# Antibody substitutions against a PAS domain-containing protein

Target, a PAS domain-containing protein from Gammaproteobacteria: MLFGRKSRAVESAAKDEDLAWRLDAIGQNVATIRFTPDGQILSANPLFLAAVGYSADELVGKHHRIFCDEDYQASAAYVRFWKELASGTPQRGVFKRLRRDGTPVWLEATYFPVKNAEGAVVEVQKIAA

Starting antibody Fv, with heavy (HC) and light (LC) chains each numbered sequentially: VH: DVQLQESGPSLVKPSQTLSLTCSVTGDSMSSRKQSWIRKFPGNRLEYMGFVNPNDYTNYNPSLKSRISITRDTSKNQYYLDLNSVTTEDTATYYCANGSGSYWGQGTLVTVSA VL: DIVLTQSPATLSVTPGNSVSLSCRASQSIFYAVHWYQQKSHESPRLLIKYADNLHSGIPSRFSGSGSGTDFTLSINSVETEDFGMYFCQQDFSSFSTFGGGTKLEIK

The predicted pose of the binder on its target:
Amino acid sequence: MLFGRKSRAVESAAKDEDLAWRLDAIGQNVATIRFTPDGQILSANPLFLAAVGYSADELVGKHHRIFCDEDYQASAAYVRFWKELASGTPQRGVFKRLRRDGTPVWLEATYFPVKNAEGAVVEVQKIAA
Amino acid sequence: DVQLQESGPSLVKPSQTLSLTCSVTGDSMSSRKQSWIRKFPGNRLEYMGFVNPNDYTNYNPSLKSRISITRDTSKNQYYLDLNSVTTEDTATYYCANGSGSYWGQGTLVTVSA
Amino acid sequence: DIVLTQSPATLSVTPGNSVSLSCRASQSIFYAVHWYQQKSHESPRLLIKYADNLHSGIPSRFSGSGSGTDFTLSINSVETEDFGMYFCQQDFSSFSTFGGGTKLEIK
Repeated sequence: MLFGRKSRAVESAAKDEDLAWRLDAIGQNVATIRFTPDGQILSANPLFLAAVGYSADELVGKHHRIFCDEDYQASAAYVRFWKELASGTPQRGVFKRLRRDGTPVWLEATYFPVKNAEGAVVEVQKIAA
Repeated sequence: DVQLQESGPSLVKPSQTLSLTCSVTGDSMSSRKQSWIRKFPGNRLEYMGFVNPNDYTNYNPSLKSRISITRDTSKNQYYLDLNSVTTEDTATYYCANGSGSYWGQGTLVTVSA
Repeated sequence: DIVLTQSPATLSVTPGNSVSLSCRASQSIFYAVHWYQQKSHESPRLLIKYADNLHSGIPSRFSGSGSGTDFTLSINSVETEDFGMYFCQQDFSSFSTFGGGTKLEIK
């Protein structure tokens, strides 16, 4: 045990642990899902899985279009939705999405780009209620 | 070019099962939700239900005890079975894709003794 | 069940004039309303998806508006081929319903 003073390594580890607690609290209270910039599903938390009726194994590697009705996923608006996210523009609103059983779920949500240190979009995070 | 066509009997007796087939050409049904809708005399439309690509079904609650929607993706066909029909089931029956952008021509089914 | 009430039941119009058709939902359905045209002896034809998105191949004289409970289909400068039945549909809930329809007829 360090004698109570915080070194740079100890302070960095404490910050990392604090971020983990905050992220866990968020994940326990809102539905979340992560995407590549072009819409491939990276991961989803249990609240999101429950809302859409999929298991995690069914989602990873699939595209966001599986949650969308057929007309929308084929539309120019859908292409633009992902182009804007990939270019750094958030998207927010109330979205009709489809559960695995084809019934609708309505998600009030924000999709926001996650940028790296160079400012390039590397992920899209969705938070939904 | 996507086309849907209903086929089946035009006359069914009360208490029998109404069975219709929807044949789809120009598209694969394995990735599409497919619906059945009927139009009563007097121009009232009723959504009957759907089957989705994962083989889940969702039925109109008023029909839930009598209706079955199934599919055979190898034949590109969807099926409607409506049990225990009465004269109140006389209608034009349509199949349609889930978005409503493609409809069959409709088939009139009369339920009469 | 979500009830869609269409008004008027019949609307008489002289070609060249503009009209608006109403669809009112018994509860908020956000933007989950679609509009169809059906002429005699034809299948329904999709006009508008999600309140205001004009479907491919539909003339620009058709437009949709509204959100929540009140929705409108507008036809600017009605043409003779526009006469027929018009229906709204909701797919907000797990169980879809249609309105009772508006008949658009020549004055």

All structures and binding changes described here were computed, not observed.

## LC Y31I

This CDR-L1 variant was predicted to bind about as well as the starting design, which remained the template. The tyrosine had packed against target W106 and hydrogen-bonded to the target V94 backbone, whereas isoleucine made no lasting contact. New contacts elsewhere, including LC Y50 against target W106, may have compensated.

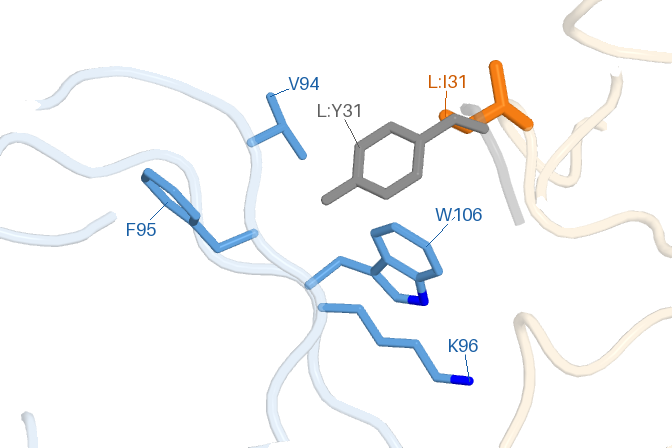
LC Y31I near target V94, F95, K96 and W106, with the old side chain gray, the new one orange and target residues blue. These views use one predicted model apiece and draw its polar contacts as dashes; only those that persist from model to model count as bonds in the text.

## HC Y56I and LC S93G

Predicted binding hardly changed, and the template stayed. In CDR-H2, isoleucine lost the tyrosine's hydrogen bond to target R100 but still lay against R100 and D101, suggesting that packing mattered more there. In CDR-L3, serine and glycine alike only grazed target P104.

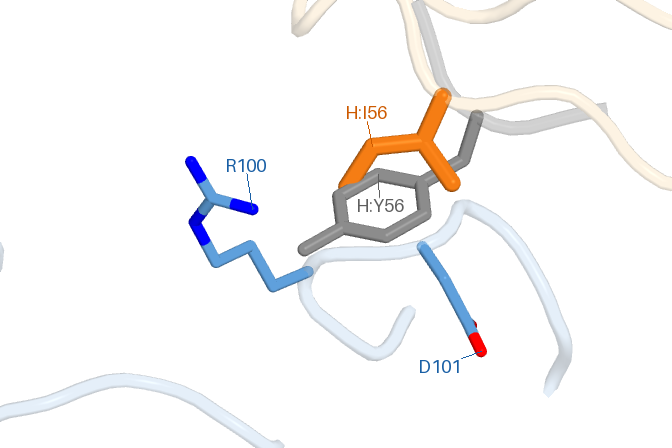
HC Y56I beside target R100 and D101.

## HC N97A and LC F92D

The variant was predicted to bind far worse and was discarded. HC N97 in CDR-H3 had only brushed target E70, while LC F92 in CDR-L3 had packed against target W106 and bonded to it through the backbone. Replacing an aromatic partner with a carboxylate was a plausible cause, but no reliable pose emerged and the substitutions were not tested separately.

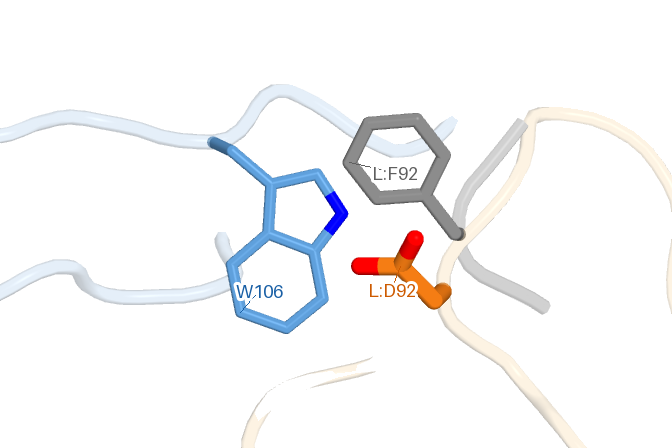
LC F92D with target W106.

## LC D91V and LC S94W

This CDR-L3 pair was predicted to bind worse and was dropped. LC D91 had formed a salt bridge with target K96, which valine cannot do, and LC S94 had rested against target T103, where tryptophan might not fit. Without a dependable pose, both explanations remained tentative.

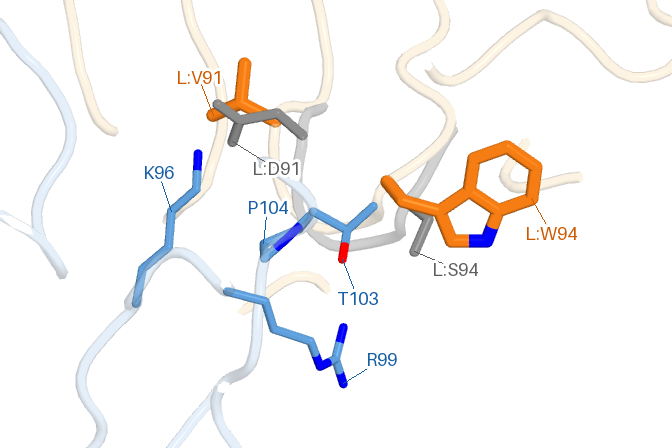
LC S94W and D91V near target K96, R99, T103 and P104.

## LC Y50F

Removing this CDR-L2 hydroxyl gave a variant predicted to bind worse, so tyrosine stayed. Phenylalanine still packed against target K96 but lost the hydrogen bonds to target D69 and K96. The hydroxyl's link to these oppositely charged residues therefore appeared valuable.

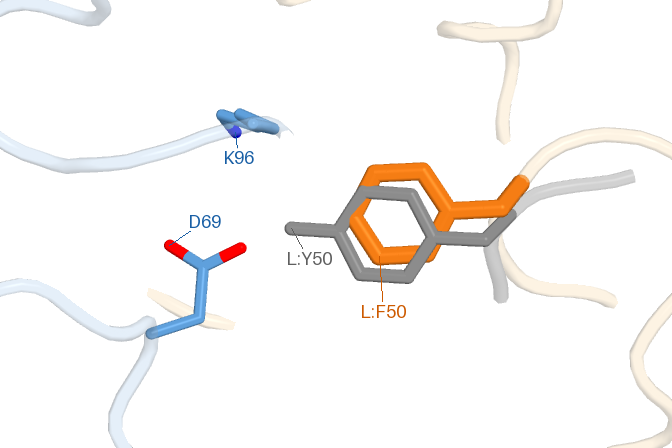
LC Y50F beside target D69 and K96.

## HC N54F and HC S99T

Together these were predicted to bind better, and the variant became the template. In CDR-H2, phenylalanine traded a hydrogen bond to the target R100 backbone for packing against target Y54 and R100. In CDR-H3, threonine kept the hydrogen bond to target D71 and packed against D69 instead of D71. HC S101 also bonded to target D71, while HC R32 lost its packing and salt bridge with target E70. Added nonpolar contact may have outweighed the losses, though neither substitution could be credited alone.

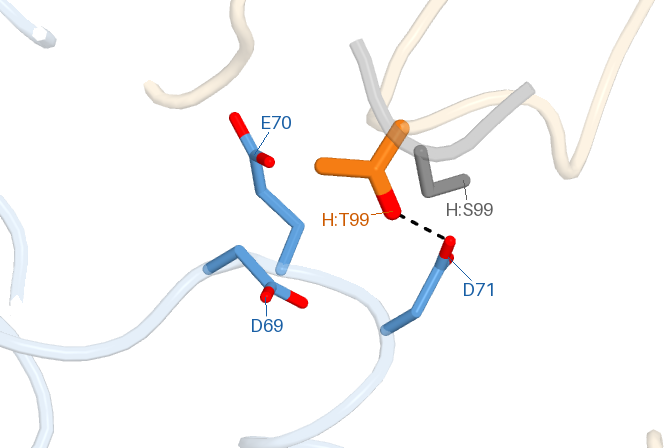
HC S99T near target D69, E70 and D71.

## LC F30W

With the larger ring in CDR-L1, the antibody was predicted to bind worse, and the template was retained. Tryptophan packed against target V94 and W106 just as phenylalanine had, but LC Y50 no longer packed against target D69. The extra bulk may have shifted the light chain slightly.

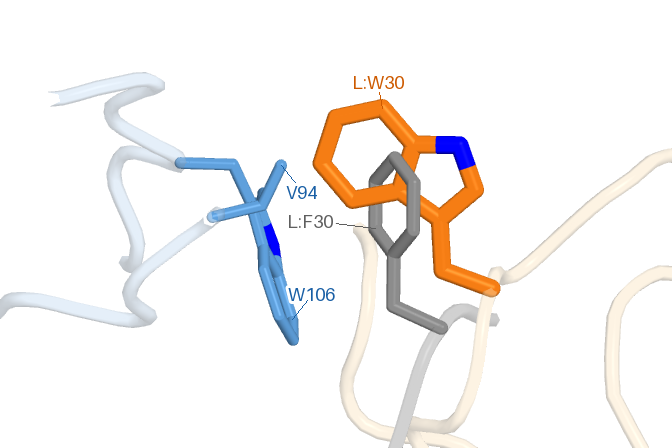
LC F30W with target V94 and W106.

## LC Y31E

This variant was predicted to bind far worse and was set aside. In the current template, the tyrosine bonded to the backbone of target V94 and K96 and packed against W106. Glutamate yielded no reliable pose. Since isoleucine had been tolerated earlier, a negative charge against this largely nonpolar strand surface was a likelier problem than loss of the ring.

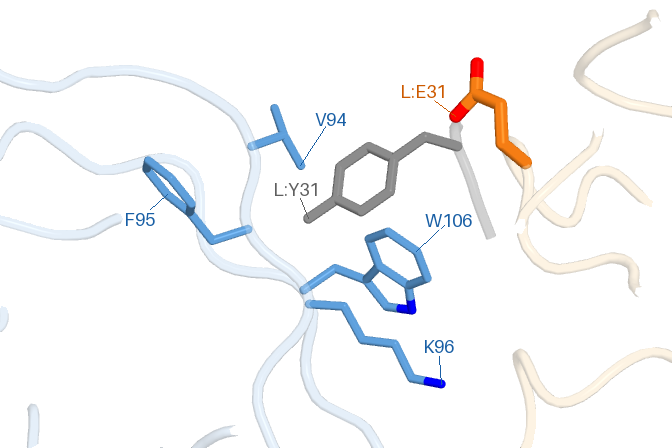
LC Y31E near target V94, F95, K96 and W106.

## LC S93D

Aspartate at this CDR-L3 position was predicted to bind better and was carried into the template. Like serine, it made only glancing contact with target P104, so the contacts did not explain the gain.

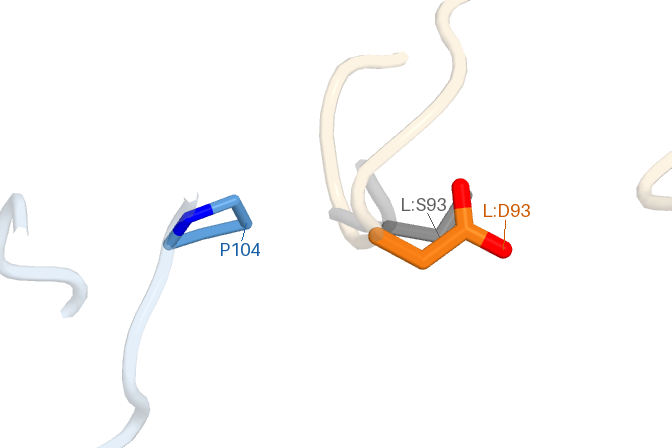
LC S93D beside target P104.

## HC F50R

The arginine variant was predicted to bind far worse and was not kept. The CDR-H2 phenylalanine had packed against target G102, whereas arginine merely skimmed G102 and P104. Glycine leaves the backbone exposed, and a flat ring probably covered it better than a flexible, charged side chain.

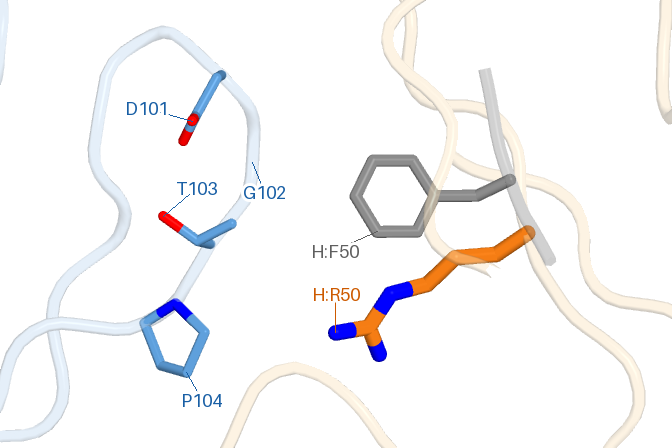
HC F50R near target D101, G102, T103 and P104.

## HC S31T and LC F92G

This combination was predicted to bind worse, leaving the template unchanged. In CDR-H1, threonine stayed as marginal to target E70 as serine had been. LC G92 kept the backbone hydrogen bond to target W106 but lost the packing, and LC Y50 lost its hold on target K96. As with the earlier F92D pair, the missing ring was the likelier cause, though it was not isolated.

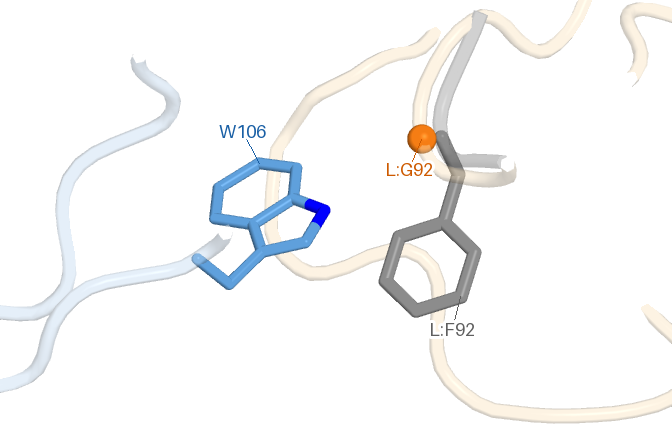
LC F92G with target W106.

## HC F54K

Lysine here was predicted to bind far worse, so phenylalanine remained. Packing against target Y54 and R100 dwindled to slight contact, and HC N52 lost its hydrogen bond to the target R100 backbone. A positive charge beside that arginine may have unsettled CDR-H2.

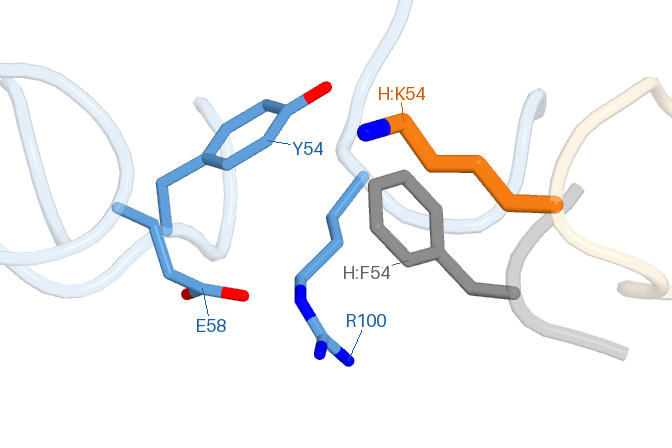
HC F54K near target Y54, E58 and R100.

## LC H55E and LC D91N

The pair was predicted to bind far worse and was rejected. LC N91 preserved a backbone hydrogen bond to target K96 but lost the salt bridge. In CDR-L2, histidine had grazed target D71, and glutamate made no lasting contact. Either the missing salt bridge or repulsion from the acidic target D71 could have contributed.

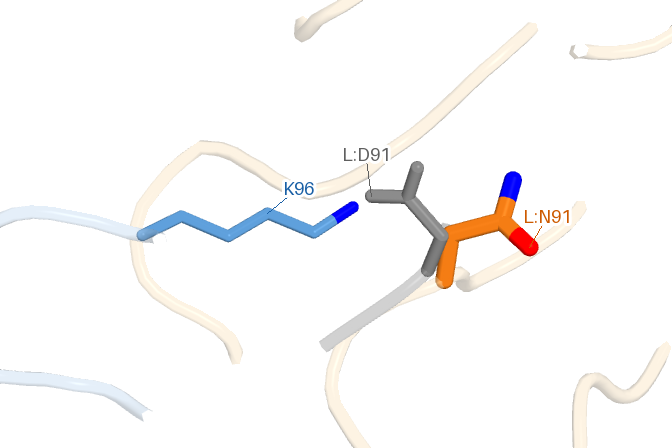
LC D91N beside target K96.

## HC K33R and LC F30I

This variant was predicted to bind better and became the template. In CDR-H1, lysine had only brushed target E70 and G102, whereas arginine made a backbone hydrogen bond with E70. LC I30 kept the packing against target W106 but gave up V94. Framework residue LC L46 gained packing against target D71, although LC D91 came near the like-charged target D69. The new bond or the smaller side chain may have helped, but their effects were not separated.

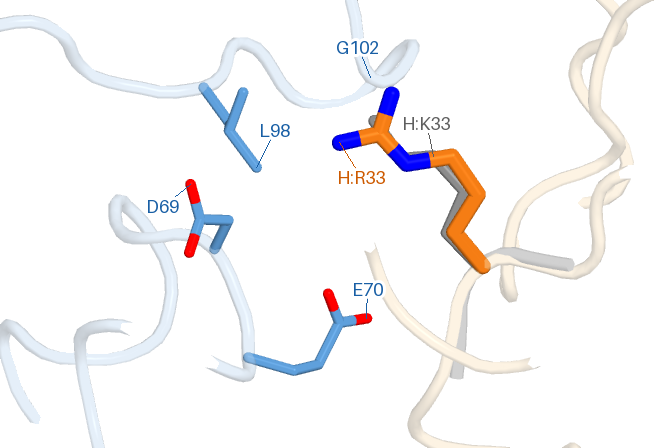
HC K33R near target D69, E70, L98 and G102.

## What the predictions favored

The best design combined HC K33R, N54F and S99T with LC F30I and S93D, and was predicted to bind far better than the start, with a confidently modelled interface.

Its sequence: VH: DVQLQESGPSLVKPSQTLSLTCSVTGDSMSSRRQSWIRKFPGNRLEYMGFVNPFDYTNYNPSLKSRISITRDTSKNQYYLDLNSVTTEDTATYYCANGTGSYWGQGTLVTVSA VL: DIVLTQSPATLSVTPGNSVSLSCRASQSIIYAVHWYQQKSHESPRLLIKYADNLHSGIPSRFSGSGSGTDFTLSINSVETEDFGMYFCQQDFDSFSTFGGGTKLEIK

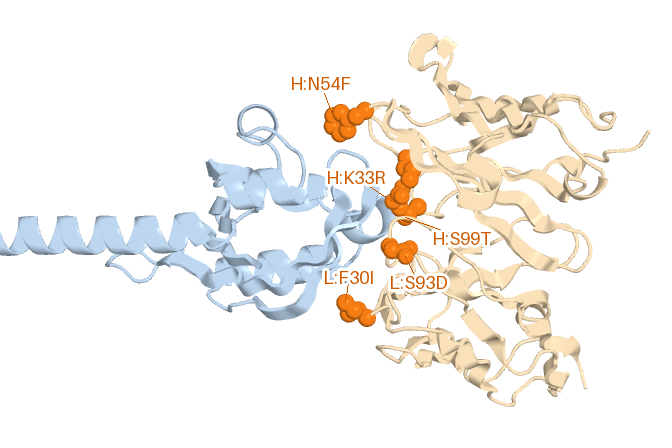
The whole final complex, with the target pale blue, the binder pale orange and side chains differing from the start as orange spheres.

Around target W106, the predictions favored nonpolar packing from an aromatic LC F92, with LC Y31 and I30 alongside. At target K96, they favored the hydroxyl of LC Y50 and apparently the carboxylate of LC D91. Target G102 and the Y54 and R100 loops suited phenylalanines at HC 50 and 54, with HC N52 bonding to the backbone and HC Y56 adding packing. The acidic target stretch from D69 to D71 was met by hydroxyls at HC T99 and S101 and by the basic HC R33 and LC K49, the latter forming salt bridges. Aspartate was favored at LC 93 for no evident reason.

The changes to avoid were positive charge at HC 50 or 54, negative charge at LC 31, extra bulk at LC 30 and loss of the LC Y50 hydroxyl. Paired substitutions also argued against removing the ring at LC 92 or the charge at LC 91.